Replacements in a nanobody designed against a Megasphaera cupin protein

The target was a cupin domain-containing protein from Megasphaera, possibly a single domain of it.

Target sequence: MLVIPIGITLLLGQFVHNTYLLAALAAALPAPPSPSKVSAMLKHTKGAVFPVGTYNAGNVHHFTGDSYVAPLSQGKVPVADVTFVNGAHTYWHVHHGTSQTLLAVSGKGYYQIAGQAPQVLLPGQSVTIPKGIRHWHGAAPGQMFQHIAVMEPVQGAWTEWFIPVDEQLFQSLS

Starting nanobody, numbered sequentially rather than by an antibody scheme: DVQLVESGGGLVQPGGSLRLSCAASESTFWRYSWAWYRQGPGEQRELVAVIDVLWSSEYADSVKGRFTISRDNAKNMVYLLMSNLRPEDTAVYYCNRIGGEPWGQGTQVTVSS

Every structure and every effect on binding described here was predicted by computation, and none was measured.

The first variant, W30Q, W55Y and S57I, was predicted to be deleterious. In CDR1, Trp30 had lain against target Pro71 through Gln74, whereas glutamine found no lasting partner. In CDR2, Tyr55 kept target Pro78 but lost Pro153. Ile57 touched target Trp158 but gave up serine's hydrogen bonds to the backbone of target Ala157 and Thr159. The pose shifted, and the starting design remained the parent sequence.

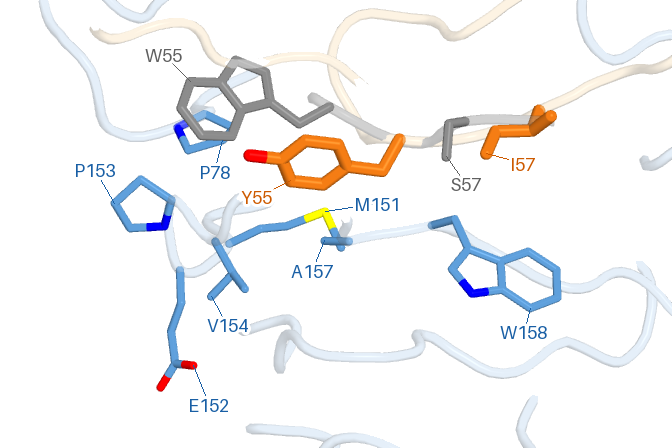
W55Y and S57I near target Pro78, Pro153, Ala157 and Trp158, with old side chains gray, new ones orange and target residues blue. These views use one predicted model apiece and draw its polar contacts as dashes; only those that persist from model to model count as bonds in the text.

R31G, D52N and W55L together were also predicted to be deleterious. Arg31 had rested on target Pro71, Asp52 had grazed target Asn59, and Trp55 had covered target Pro78 and Pro153. No reliable pose emerged, so the contacts could not explain the result.

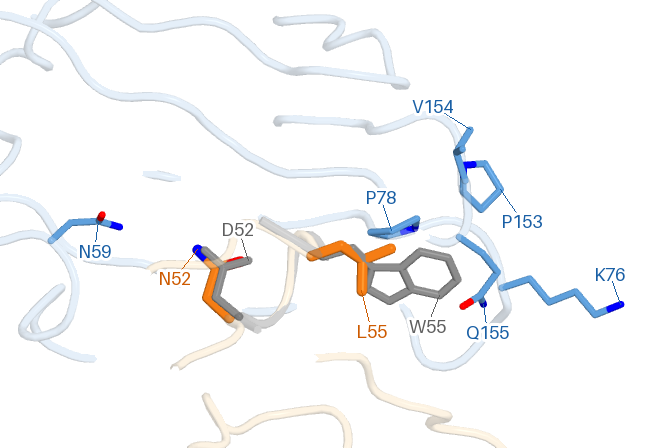
W55L and D52N with target Asn59, Pro78 and Pro153.

A variant with R31E, L54I and S56P was predicted to be strongly deleterious, and its placement was uncertain. Leu54 had occupied a hydrophobic patch formed by target Pro78, Val79, Ala80, Ala149 and Met151, which isoleucine, branching closer to the backbone, might fit less well. Proline removed the hydroxyl that Ser56 had hydrogen-bonded to target Thr159, and Glu31 reversed a charge beside target Pro71.

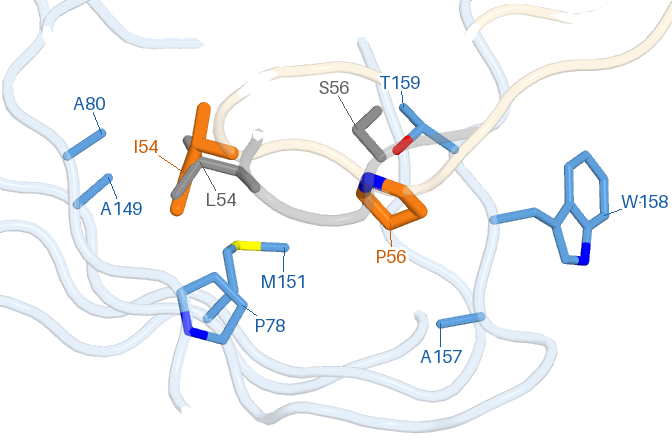
L54I and S56P among target Pro78, Ala80, Ala149, Met151 and Thr159.

Combining L54F, S56T and S57T was likewise predicted to be strongly deleterious, with no dependable pose. The threonines preserved the hydroxyls but added branching where the binder ran close to target Ala157 and Thr159, while phenylalanine brought a rigid ring to leucine's patch. Either change in shape could have hindered the fit of CDR2.

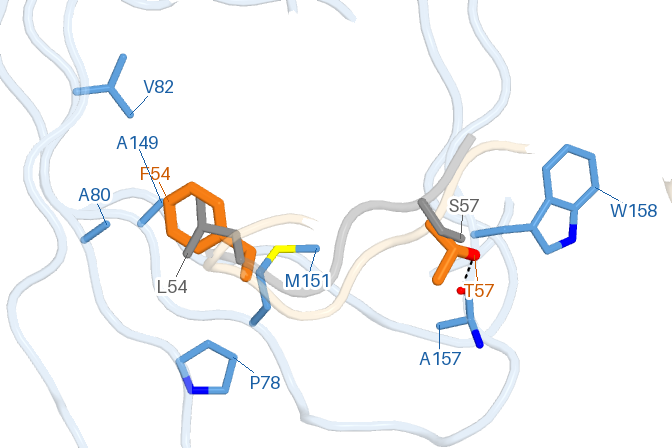
L54F and S57T near target Ala80, Met151, Ala157 and Trp158.

For L54R, S56R and Y59H, the prediction was again strongly deleterious. No trustworthy complex was obtained, but putting a charge in place of Leu54, among nonpolar target side chains, was a plausible cost. Arg56 was also far bulkier than the serine that had bonded to target Thr159. Tyr59 had only brushed target Trp158.

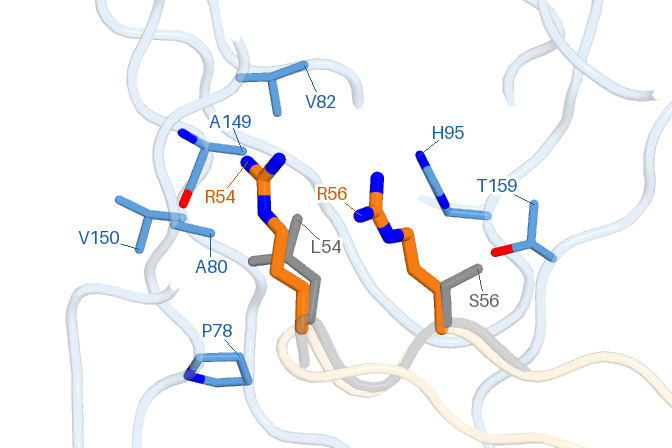
L54R and S56R, laid onto the parent pose, with target Pro78, Ala80, His95 and Thr159.

The next variant carried W30F, E58K and G100S and was predicted to be strongly deleterious. Glu58 had both leaned on and hydrogen-bonded to target His62, and lysine could not accept such a bond. Phe30 offered a smaller ring to the target's Pro71 loop, and Gly100 in CDR3 had made no persistent contact. Without a settled pose, the cause remained open.

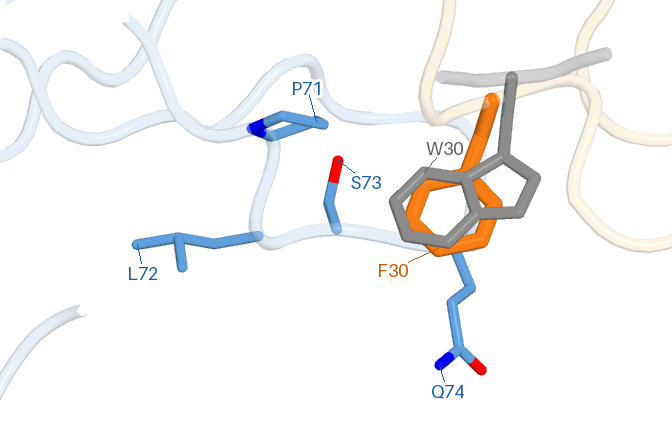
W30F beside target Pro71, Leu72, Ser73 and Gln74.

V53S, L54I and W55F were predicted to be strongly deleterious as a set and could not be placed reliably. The original residues had formed a hydrophobic run across target Pro71, the Ala80 patch and Pro153. Making the first polar, reshaping the second and shrinking the third may have eroded that fit.

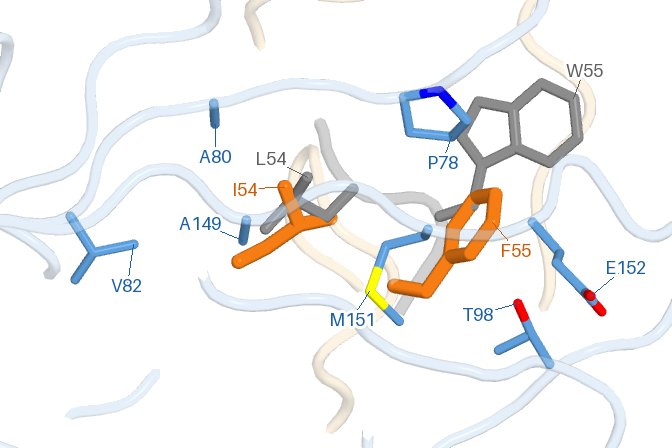
W55F and L54I with target Pro78, Ala80, Ala149 and Met151.

With R31V, D52E and E58H, the predicted effect was strongly deleterious and the pose unresolved. Valine shortened the side chain on target Pro71, and Glu52 lengthened the one near target Asn59. His58 removed the carboxylate that had paired with target His62, possibly a useful anchor. The parent sequence was still the starting design.

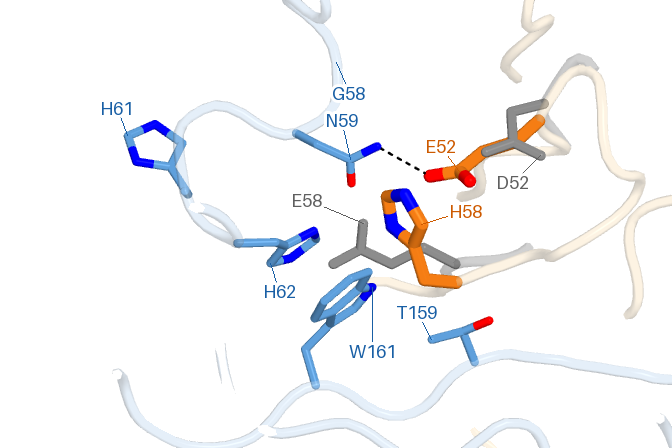
E58H and D52E near target Asn59, His61, His62 and Trp161.

The variant W30R, W55L and S57G was predicted to be strongly beneficial. Arg30 traded tryptophan's broad contact for a hydrogen bond to the backbone of target Ser73 and packing against Gln74. Leu55 kept target Pro78 and let go of Pro153. Gly57 made backbone-to-backbone hydrogen bonds with both target Ala157 and Thr159, where serine had made that kind only with Thr159. Having no side chain may have let it settle more closely along the target strand.

Neighboring binder residues gained too: Ser56 bonded to the backbone of target Thr159, Glu58 reached target Trp161, and Tyr59 lay against target Trp158. Arg31 and Val53 lost their packing on target Pro71. No single replacement could be credited, and all three entered the parent sequence.

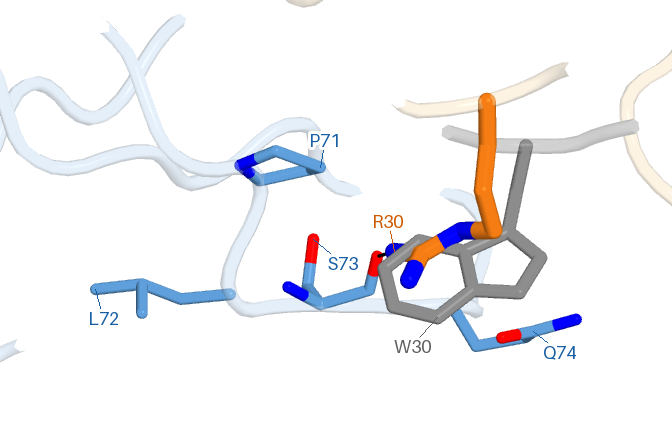
W30R beside target Pro71, Leu72, Ser73 and Gln74.

Adding R31V, S56M and I98Y was predicted to be beneficial. Met56 gave up serine's hydrogen bonds to target Thr159 and instead nestled among target His95, Thr98, Met151, Ala157 and Trp158, suggesting that this recess suited a flexible, nonpolar chain. Val31 sat against target Thr54 and Pro71, which arginine had only skimmed. In CDR3, Tyr98 covered target Ala57 and Gly58, as isoleucine had. The individual contributions were not separable, and this variant became the parent sequence.

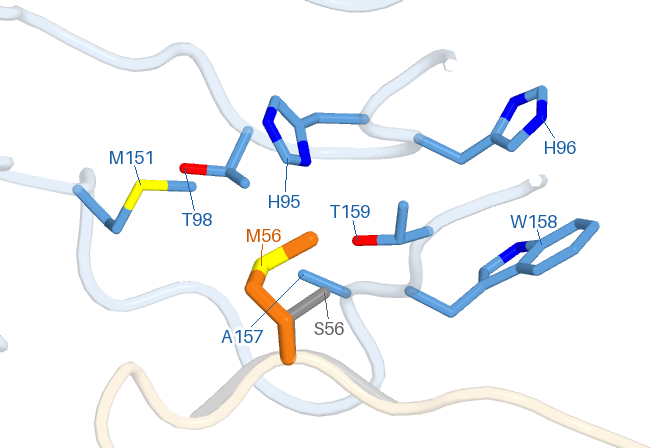
S56M among target His95, Thr98, Met151, Ala157 and Trp158.

On that background, V31F, L54R and Y59L were predicted to be strongly deleterious and yielded no credible pose. Arginine again brought charge to the target's hydrophobic patch. Phe31 may also have crowded target Thr54 and Pro71, and Leu59 removed the ring that had rested on target Trp158.

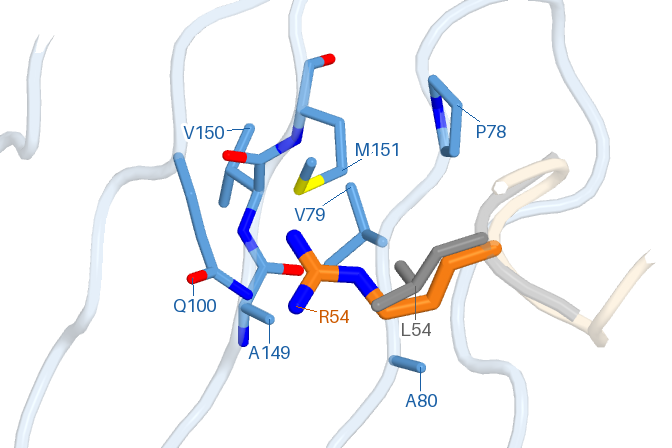
L54R, laid onto the parent pose, with target Pro78, Val79, Ala80, Ala149 and Met151.

R30F, L55G and E58S made a variant predicted to be deleterious. Phe30 retained arginine's packing on target Pro71 and Gln74 but could not hydrogen-bond to Ser73. Gly55 left target Pro78, and Ser58 lost target His62 while scarcely reaching Trp161. Binder Leu54 also slipped off target Ala149. A new salt bridge from framework Lys64 to target Glu160 apparently did not make up for these losses.

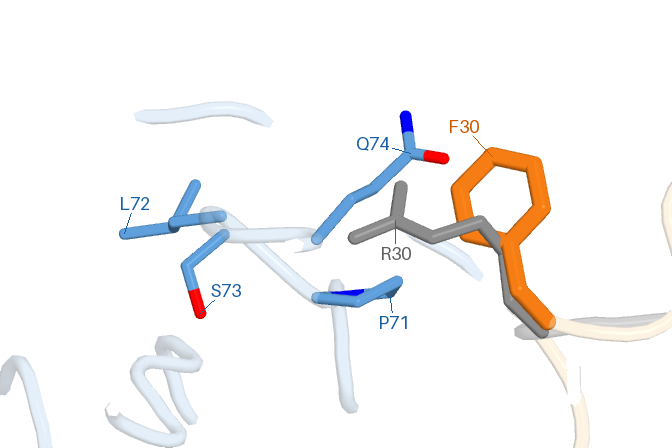
R30F beside target Pro71, Ser73 and Gln74.

The replacements R30V, Y59W and Y98Q were predicted to be strongly deleterious, and the binder moved. Val30 kept only target Gln74, losing Pro71 and the Ser73 bond. Gln98 made just a glancing contact with target Gly58, where tyrosine had covered both Ala57 and Gly58. Trp59 added target Thr159 to its contact with Trp158, but the weakened CDR1 and CDR3 contacts probably mattered more.

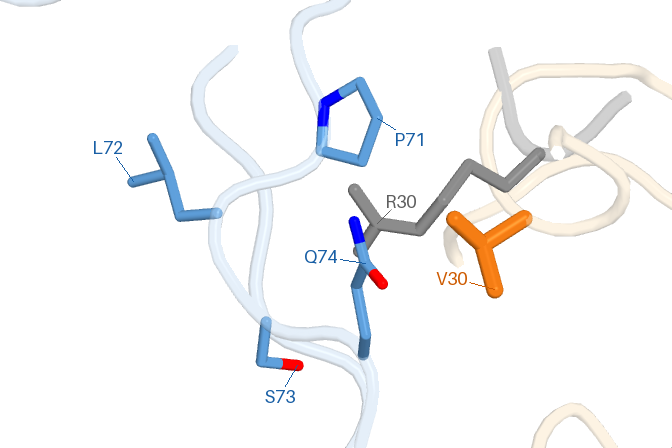
R30V beside target Pro71, Ser73 and Gln74.

A variant pairing R30V with L55W and M56H was predicted to be strongly deleterious as well. Val30 again touched only target Gln74. In a shifted pose, Trp55 spread over target Pro78, Pro153, Val154 and Ala157 and bonded through its backbone to Thr159, while His56 left methionine's recess for target Trp161. Binder Gly57 lost its backbone bonds and Leu54 lost target Pro78. New contacts from binder Asp52 to target Asn59 and from binder Val53 to target Pro71 seemed a poor exchange for the original alignment of CDR2.

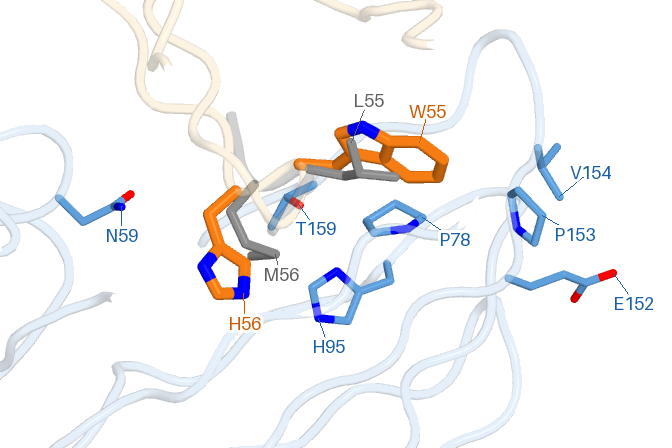
M56H and L55W, with the old binder laid onto the new pose, near target Pro78, His95, Pro153 and Thr159.

When L55W, M56F and E58K were combined, the result was predicted to be strongly deleterious, with no convincing pose. Tryptophan added bulk at target Pro78, phenylalanine may have been too rigid for methionine's recess, and lysine removed the acid that had met target His62 and Trp161.

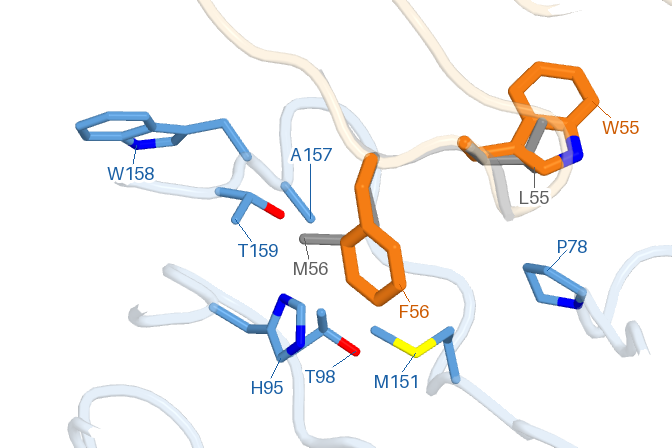
M56F and L55W, laid onto the parent pose, with target Pro78, His95, Thr98, Met151 and Trp158.

L54F, G57S and Y59K were jointly predicted to be deleterious. Phe54 held target Ala80, Ala149 and Met151 and reached Val82, but lost Pro78 and Val79. Lys59 abandoned target Trp158, and binder Arg30 came away from target Pro71. Ser57 preserved glycine's backbone bonds and added a side-chain bond to the backbone of target Ala157, so the cost more likely lay in the lost packing.

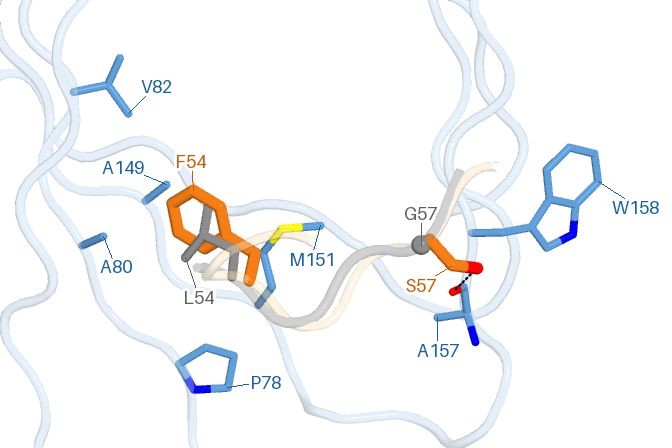
L54F and G57S near target Pro78, Ala80, Val82, Met151 and Ala157.

The variant L54I, G57T and E58S was predicted to be strongly deleterious. Ile54 kept only target Ala80 and Ala149 of leucine's patch. Thr57 bonded to target Thr159 and Trp161 rather than Ala157 and Thr159, and Ser58 lost the bond to target His62. Binder Met56 drew away from target Thr98, Ala157 and Trp158 toward His93. Although binder Asp52 gained target Asn59 and binder Leu55 gained target Pro153, the pattern suggested that CDR2 had slid out of its favored position.

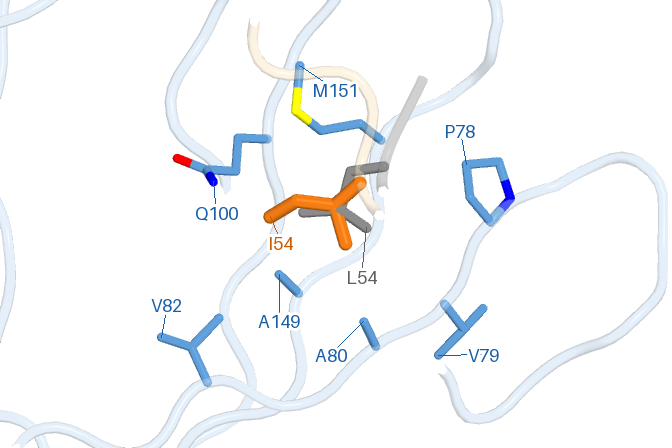
L54I among target Pro78, Val79, Ala80, Ala149 and Met151.

The best design was therefore the parent sequence carrying W30R, R31V, W55L, S56M, S57G and I98Y. It was predicted to be a large improvement on the start, and its interface was modelled with confidence.

Final sequence: DVQLVESGGGLVQPGGSLRLSCAASESTFRVYSWAWYRQGPGEQRELVAVIDVLLMGEYADSVKGRFTISRDNAKNMVYLLMSNLRPEDTAVYYCNRYGGEPWGQGTQVTVSS

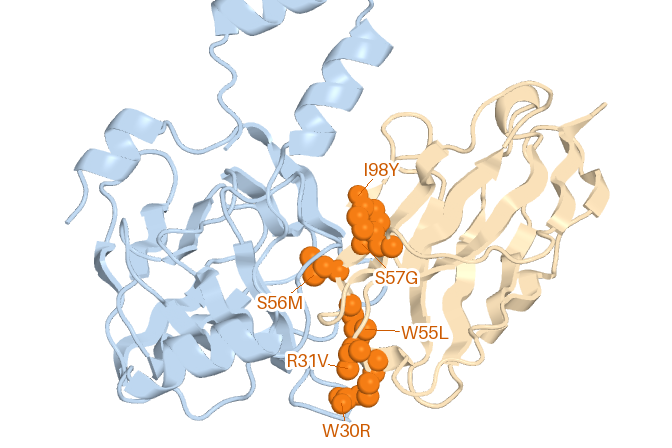
The whole final complex, with the target pale blue, the binder pale orange and side chains that differ from the start as orange spheres.

The predictions favored an interface carried mainly by CDR2, although replacements always came in groups and each preference is an inference. They favored leucine at binder position 54 for the hydrophobic patch around target Ala80 and Met151, leucine at 55 against target Pro78, and flexible methionine at 56 in the recess by target His95 and Trp158. Position 57 suited glycine, or possibly serine, pairing its backbone with target Ala157 and Thr159. Glutamate at 58 served target His62 and Trp161, and tyrosine at 59 joined framework Lys64 on target Trp158.

Around this core, the models favored arginine at 30 to reach the backbone of target Ser73, valines at 31 and 53 against target Pro71 and Val69 respectively, and tyrosine or a similarly hydrophobic residue at 98 over target Ala57 and Gly58. They disfavored variants with charge, a ring or beta-branching at 54, proline, threonine, arginine or a ring at 56, beta-branching at 57, or loss of the acid at 58. Extra contacts did not help when they came with CDR2 displaced from its pairing along the target strand.